Tuning an antibody against the flagellar protein FliT

The target is FliT from Aeromonas, possibly just one domain of it: MATLALASLQQALTENYEQIESLLASKSYDIALVSMDYRQSLIERLLLLVENDPTLKQDAILLATVLSRQEESMKKVASDHHQVIFKKLSSIGLASKAKQIYSVNSKEF

The starting binder is an antibody Fv, a pair of heavy and light variable domains: VH: EVQLVESGGGLVQPGGSLRLSCAASGFNIINYLMHWVRQAPGKGLEWVASISGLFGNTYYADSVKGRFTISADTSKNTAYLQMNSLRAEDTAVYYCARLFSFAFAYWGQGTLVTVSS VL: DIQMTQSPSSLSASVGDRVTITCRASQRVSDDTFFAWYQQKPGKAPKLLIYSASIRASGVPSRFSGSRSGTDFTLTISSLQPEDFATYYCQQSSFDSPWTFGQGTKVEIK

Computed backbone of the complex, before any changes:
Amino acid sequence: MATLALASLQQALTENYEQIESLLASKSYDIALVSMDYRQSLIERLLLLVENDPTLKQDAILLATVLSRQEESMKKVASDHHQVIFKKLSSIGLASKAKQIYSVNSKEF
Amino acid sequence: EVQLVESGGGLVQPGGSLRLSCAASGFNIINYLMHWVRQAPGKGLEWVASISGLFGNTYYADSVKGRFTISADTSKNTAYLQMNSLRAEDTAVYYCARLFSFAFAYWGQGTLVTVSS
Amino acid sequence: DIQMTQSPSSLSASVGDRVTITCRASQRVSDDTFFAWYQQKPGKAPKLLIYSASIRASGVPSRFSGSRSGTDFTLTISSLQPEDFATYYCQQSSFDSPWTFGQGTKVEIK
Repeated sequence: MATLALASLQQALTENYEQIESLLASKSYDIALVSMDYRQSLIERLLLLVENDPTLKQDAILLATVLSRQEESMKKVASDHHQVIFKKLSSIGLASKAKQIYSVNSKEF
Repeated sequence: EVQLVESGGGLVQPGGSLRLSCAASGFNIINYLMHWVRQAPGKGLEWVASISGLFGNTYYADSVKGRFTISADTSKNTAYLQMNSLRAEDTAVYYCARLFSFAFAYWGQGTLVTVSS
Repeated sequence: DIQMTQSPSSLSASVGDRVTITCRASQRVSDDTFFAWYQQKPGKAPKLLIYSASIRASGVPSRFSGSRSGTDFTLTISSLQPEDFATYYCQQSSFDSPWTFGQGTKVEIK
């Protein structure tokens, strides 16, 4: 069930990414900020899940790579259009922290 | 627009096999869990199987483990349910479904599987 | 695993009545995020009504509402309409347990 929980979070994060990109494209920036708060909560759930079950680390590293690409895409759209959004995306860079688990584990093993 | 279309249902004898398909449009299944949920005539809903497009992991209800295999072909944006060693209790309408916000927001029309001598 | 027990299993009510359906979790469900209600009419796929215990899905009339008190989740129809004849299911999807549905509540309109 722990692997199903991770897959469910991955899907929720993908839904969130697509919603944020759509909102940015339509210039609905205030709603986009609300969706970014939700994204942060999903990332926090992800980090807790992996902390409580280290067997998920390899799959979490794969997911962190996907999340990093999504965040870079959203930042590019935001930097072209809205500084407040760009600052918010930079502050929720928790995907980088999840990906950092991969780097620390590689070096320590 | 998200759409899910099931196909492949029919009449099959006990011990037989059948393969269901779920063609998805409006989203890329590699980014989502795909689900099968079934409903026996006059009965409630039962989750059957799930597949993660990203991780490739599969998940099954105990009632179907070892007999059913869920798979996906991301190039065709289609999920499949291979049903082997079918039993009378597998008679049901089989729905393909996708989550939104941890709830089954998107359903296909369903395909009927009847397992009878 | 978390079992969901719905009550009542069926009911009859008049148009305009307030209807309440209860679903009890066998274990504490600490997070509303993973709880949903569905409506199903004969011959049709289920339709999502409520997600996250209390949030109406898109296009769902405001007469439908959901709430939680302890291990009890409720679906309320404030003024029953003829099109609300259906079977209603609750469902949990928590990370600790596979997706499980309640056994259903059939609502008949007199």

The site is mostly helical. It runs from the target's N-terminus to Glu18 and includes residues from further along, among them Leu42, Arg45, Asp59, Leu62 and Val66. Antibody residues carry H: or L: for the heavy or light chain, numbered sequentially along each, and target residues have no prefix. All structures and binding effects here are computed, not measured. Each candidate is made from the best design so far, the baseline, and compared with it.

What happens when H:Phe55, in CDR-H2, changes to Asn? The candidate is predicted to bind far worse. The phenylalanine lies against Leu6, Ala7, Gln10, Asp59 and Leu62, while the asparagine version cannot be placed reliably. A small polar amide is probably a poor substitute for a ring on this largely greasy patch.

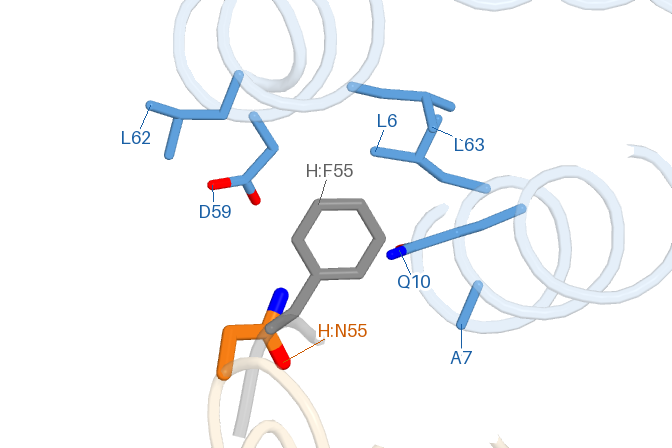
H:Phe55 to Asn near Leu6, Ala7, Gln10, Asp59 and Leu62, with the old side chain gray, the new one orange and target residues blue. Dashes in these pictures mark polar contacts in a single prediction; the text counts only contacts that most of the models share.

How does H:Phe100 to Leu fare in CDR-H3? It is predicted to weaken binding. The ring only grazes Gln11 and Glu15, and the new pose is uncertain, so the contacts leave the loss unexplained.

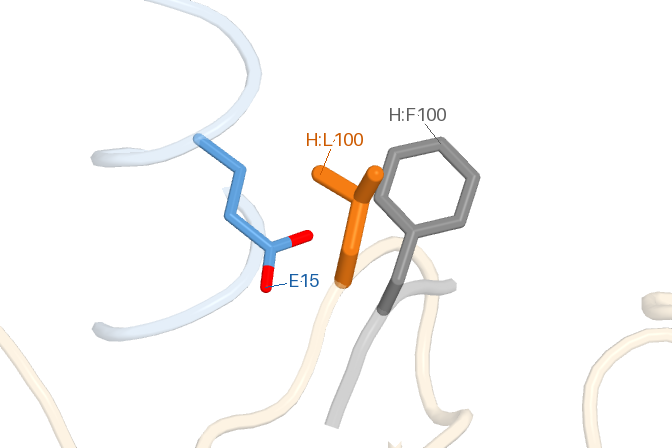
H:Phe100 to Leu beside Glu15.

What about H:Phe55 to His? This candidate is much less likely to bind, by the model, and has no dependable pose. Histidine is aromatic too, but smaller and more polar, which suggests that a ring alone does not satisfy the patch around Leu6 and Leu62.

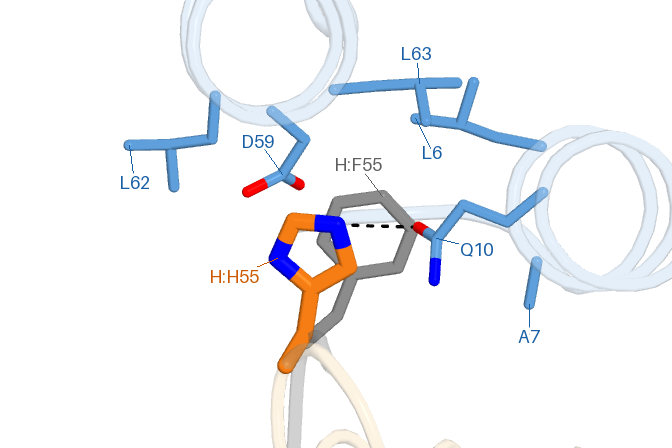
H:Phe55 to His among Leu6, Ala7, Gln10, Asp59 and Leu62.

Does L:Val29 to Leu, in CDR-L1, make a difference? Predicted binding is about the same. Neither side chain keeps contact with the target, although H:Asn31 stops resting against Thr14. The starting design remains the baseline.

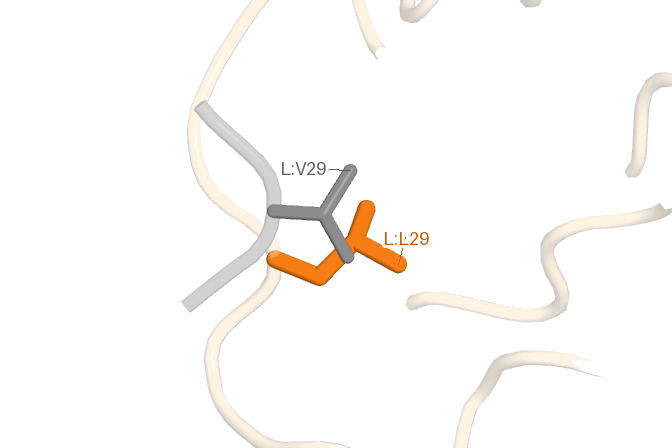
L:Val29 to Leu, with no target residue near enough to draw.

What does H:Asn57 to Ser do in CDR-H2? The result is expected to be a much stronger binder, and it becomes the baseline. Asparagine brushes Thr3 and Asp59, whereas serine brushes Met1 and Ala2. Nearby, H:Phe55 now reaches Ala2, and H:Tyr59 gains a hydrogen bond to the Ala2 backbone and a contact with Ala7. Contacts from H:Leu33 to Leu4 and L:Pro98 to Met1 go, as does that of H:Asn31 with Thr14. The smaller side chain may let the target's N-terminus settle against the loop.

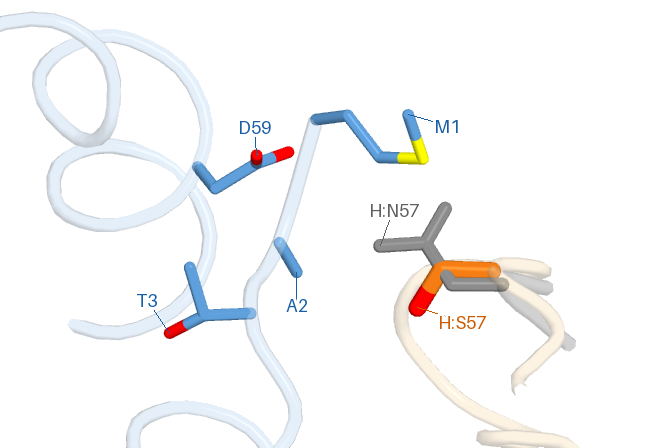
H:Asn57 to Ser near Met1, Ala2, Thr3 and Asp59.

What if H:Ser52 to Met, H:Leu54 to Asn and H:Phe55 to Leu come together? The combination is computed to be highly unfavorable. In the baseline, H:Ser52 skims Ala7 and Gln10, H:Leu54 meets Gln10, Leu62 and Val66, and H:Phe55 covers its patch. The new pose is unreliable. Crowding or lost hydrophobic surface could be responsible, but no swap can be singled out.

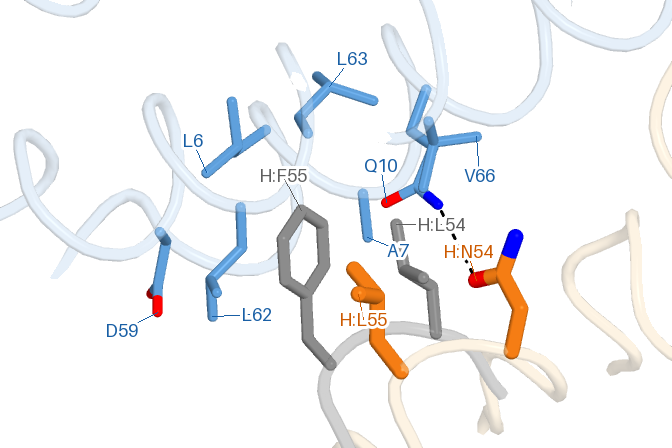
H:Phe55 to Leu and H:Leu54 to Asn near Leu6, Ala7, Gln10, Leu62 and Val66.

How does the model take H:Leu33 to Met, in CDR-H1? It predicts essentially unchanged binding, so leucine stays. Methionine trades Ser8 for Leu4, keeping the Ala7 contact and the backbone hydrogen bond to Gln11. Either hydrophobic side chain seems to serve.

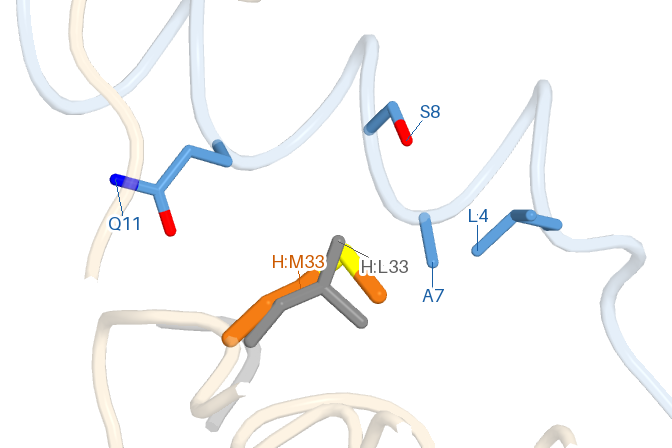
H:Leu33 to Met beside Leu4, Ala7, Ser8 and Gln11.

And H:Phe55 to Met? This candidate is expected to be a weaker binder. Methionine retains Leu6, Ala7 and Asp59 but gives up Ala2, Gln10 and Leu62, and H:Tyr59 loses its bond to Ala2. The penalty is milder than with Asn or His on the earlier baseline, suggesting that both hydrophobicity and a broad, flat shape count.

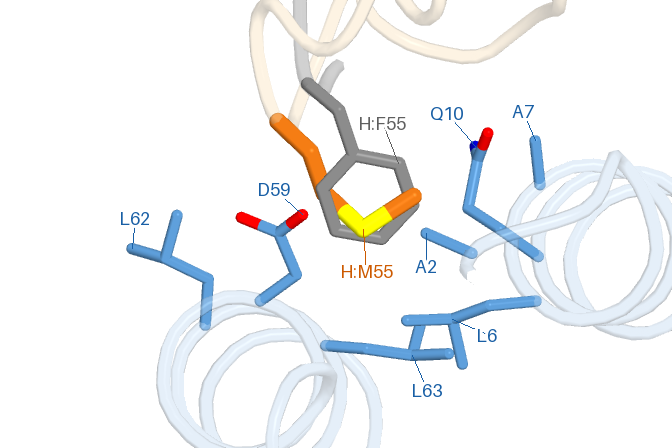
H:Phe55 to Met among Ala2, Leu6, Ala7, Gln10, Asp59 and Leu62.

Does H:Asn31 to His, in CDR-H1, change the picture? The swap is computed to be neutral and is not kept. Both residues make a backbone hydrogen bond to Gln10, which plausibly depends little on the side chain.

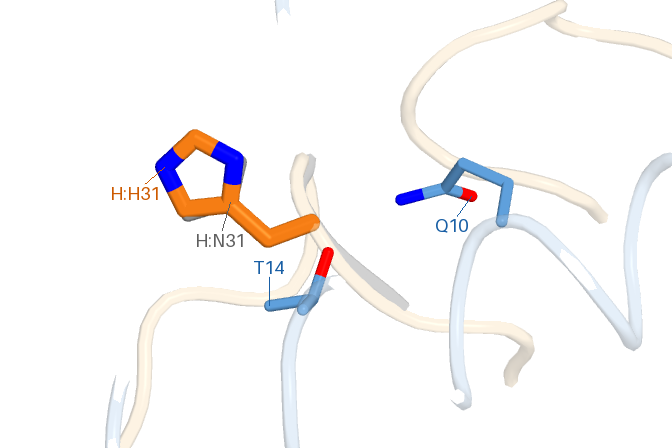
H:Asn31 to His near Gln10 and Thr14.

What follows from H:Tyr32 to Asn, next door? Binding is predicted to weaken. Tyrosine lies along Gln11 and Thr14 and hydrogen bonds to Glu18, while asparagine touches and bonds to Gln11 alone. Elsewhere, H:Phe55 gains Leu63, but it and H:Tyr59 let go of Ala2, and H:Leu33 leaves Ser8. The amide looks too short to span this stretch of helix.

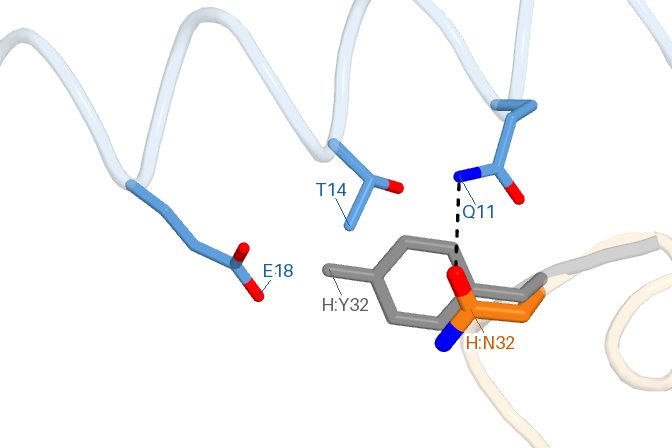
H:Tyr32 to Asn alongside Gln11, Thr14 and Glu18.

Where does H:Ser57 to Lys lead? The candidate is predicted to bind worse. Lysine exchanges serine's light touch on Met1 and Ala2 for a salt bridge with Asp59. New contacts appear at Leu4, Leu9 and Leu63, but the Ala2 and Ala7 contacts that arrived with serine disappear. Room for the N-terminus seems worth more than the charge pair.

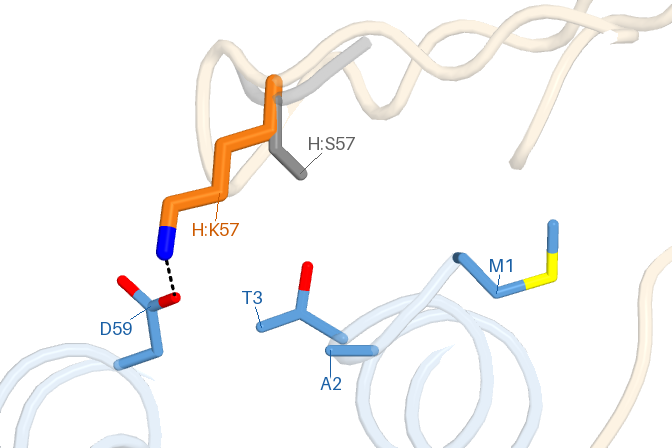
H:Ser57 to Lys near Met1, Ala2, Thr3 and Asp59.

What about L:Phe95 to Trp, in CDR-L3? It is predicted to strengthen binding and is carried forward. In the baseline, phenylalanine meets only Ala5. Tryptophan instead lies against Ser8, Leu9, Leu42 and Arg45, with a backbone hydrogen bond to Ser8. H:Phe55 gains Leu63, while H:Leu33 and H:Phe102 leave Ser8 and L:Asp31 loses its salt bridge to Arg45. The larger ring system probably repays those losses by covering more nonpolar surface.

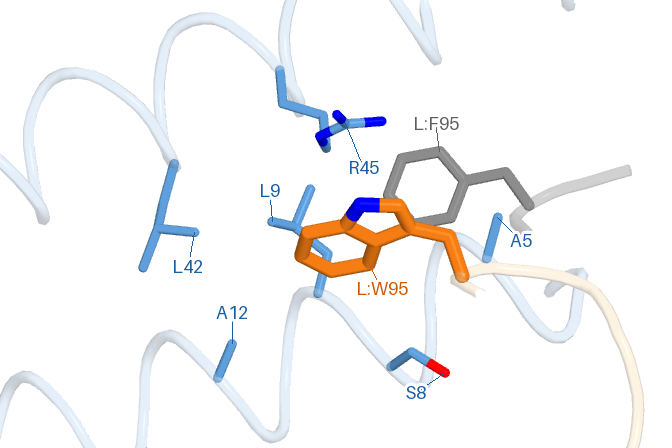
L:Phe95 to Trp among Ala5, Ser8, Leu9, Ala12, Leu42 and Arg45.

How does H:Tyr32 to Lys turn out? The model makes this candidate far less likely to bind. Lysine keeps Gln11 and turns the hydrogen bond with Glu18 into a salt bridge, but loses Thr14. H:Asn31 also drops the backbone bond to Thr14 it has in this baseline, amid other shifts around Leu4, Ser8 and Gln11. As with asparagine, a polar interaction apparently cannot replace a ring laid along the helix.

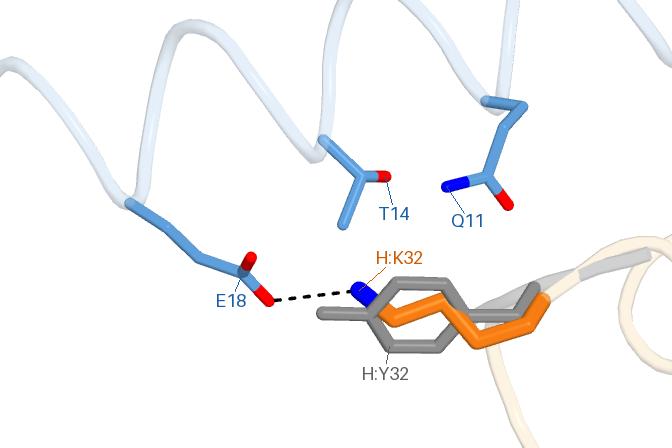
H:Tyr32 to Lys alongside Gln11, Thr14 and Glu18.

What is the effect of H:Tyr59 to Phe, in CDR-H2? Binding is expected to stay about level, and tyrosine remains. Removing the hydroxyl ends the bonds to the backbone of Ala2 and Thr3, but the ring still meets Thr3, Leu4 and Ala7. H:Ser57 picks up a bond to the Ala2 backbone, which may compensate.

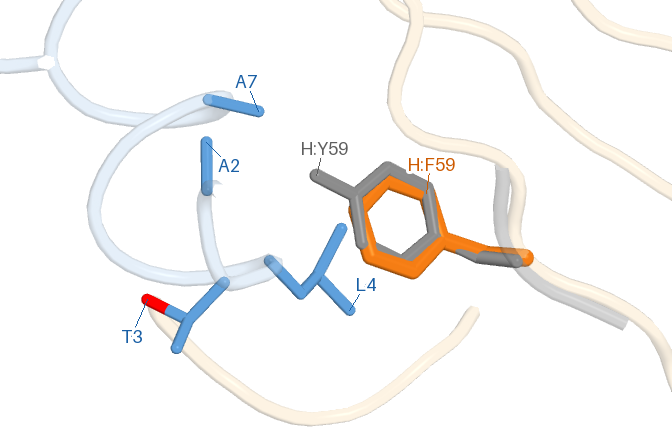
H:Tyr59 to Phe beside Ala2, Thr3, Leu4 and Ala7.

What comes of combining H:Tyr32 to His, H:Leu54 to Trp and L:Trp95 to Tyr? This is expected to be a much weaker binder. H:His32 bonds to Gln11 but misses Thr14 and Glu18. H:Trp54 keeps Gln10, Leu63 and Val66 but loses Leu62, and L:Tyr95 has no lasting hold on the target. A salt bridge from H:Arg98 to Glu15 appears. Each swap sheds contacts, so the blame cannot be divided.

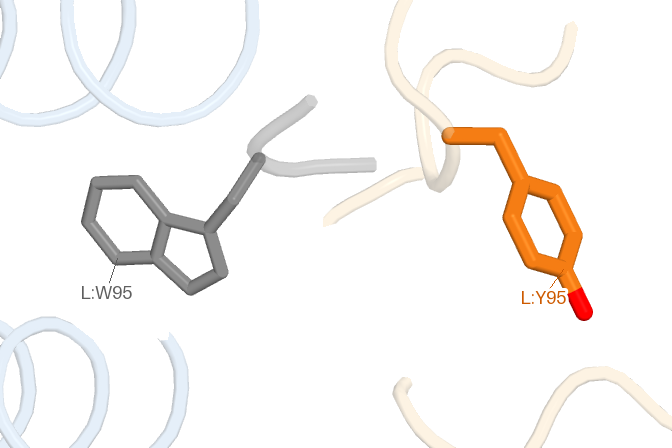
L:Trp95 to Tyr, with the old binder laid onto the new pose and no target residue near enough to draw.

And what of H:Asn31 to Asp, H:Leu54 to Phe and L:Ser93 to Gly together? The candidate is predicted to bind better and becomes the baseline. H:Asp31 keeps the backbone bond to Gln10 but not to Thr14. H:Phe54 meets Gln10, Leu62, Leu63 and Val66, just as leucine does, and neither residue at L:93 steadily touches the target. H:Phe55 loses Leu63, while H:Leu99 gains a backbone bond to Gln11 and L:Asp32 a salt bridge with Arg45. A fuller fit or a shift in the loops might help, but no single swap can take the credit.

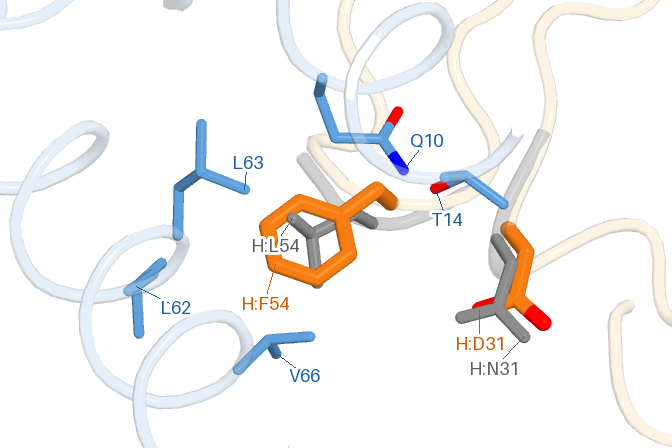
H:Leu54 to Phe and H:Asn31 to Asp near Gln10, Thr14, Leu62, Leu63 and Val66.

That candidate is the best overall, carrying H:Asp31, H:Phe54, H:Ser57, L:Gly93 and L:Trp95. It has a confidently modelled interface and is predicted to bind far better than the start.

Its sequence is: VH: EVQLVESGGGLVQPGGSLRLSCAASGFNIIDYLMHWVRQAPGKGLEWVASISGFFGSTYYADSVKGRFTISADTSKNTAYLQMNSLRAEDTAVYYCARLFSFAFAYWGQGTLVTVSS VL: DIQMTQSPSSLSASVGDRVTITCRASQRVSDDTFFAWYQQKPGKAPKLLIYSASIRASGVPSRFSGSRSGTDFTLTISSLQPEDFATYYCQQGSWDSPWTFGQGTKVEIK

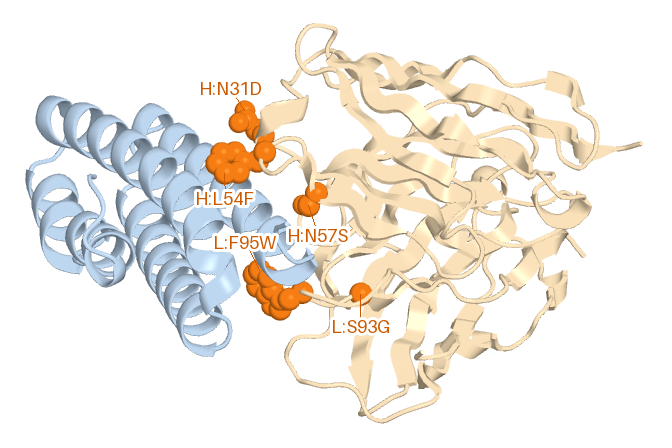
The final complex, with the target pale blue, the binder pale orange and side chains that differ from the start as orange spheres.

For this target, the predictions favor broad rings laid against its helices: Phe at H:55 over Leu6 and Ala7, Tyr at H:32 along Gln11, Thr14 and Glu18, and Trp at L:95 against Leu9, Leu42 and Arg45. They also favor a small serine at H:57, beside the N-terminus, and keeping Phe at H:100. A hydrophobic residue at H:54 appears to suit Leu62 and Val66, though that position never changes alone. There is latitude for Leu or Met at H:33, Tyr or Phe at H:59, and different polar residues at H:31. The changes to avoid, by the model, are polar or flexible replacements for the rings at H:55 and H:32, and lysines that win a salt bridge to Asp59 or Glu18 at the expense of a close fit.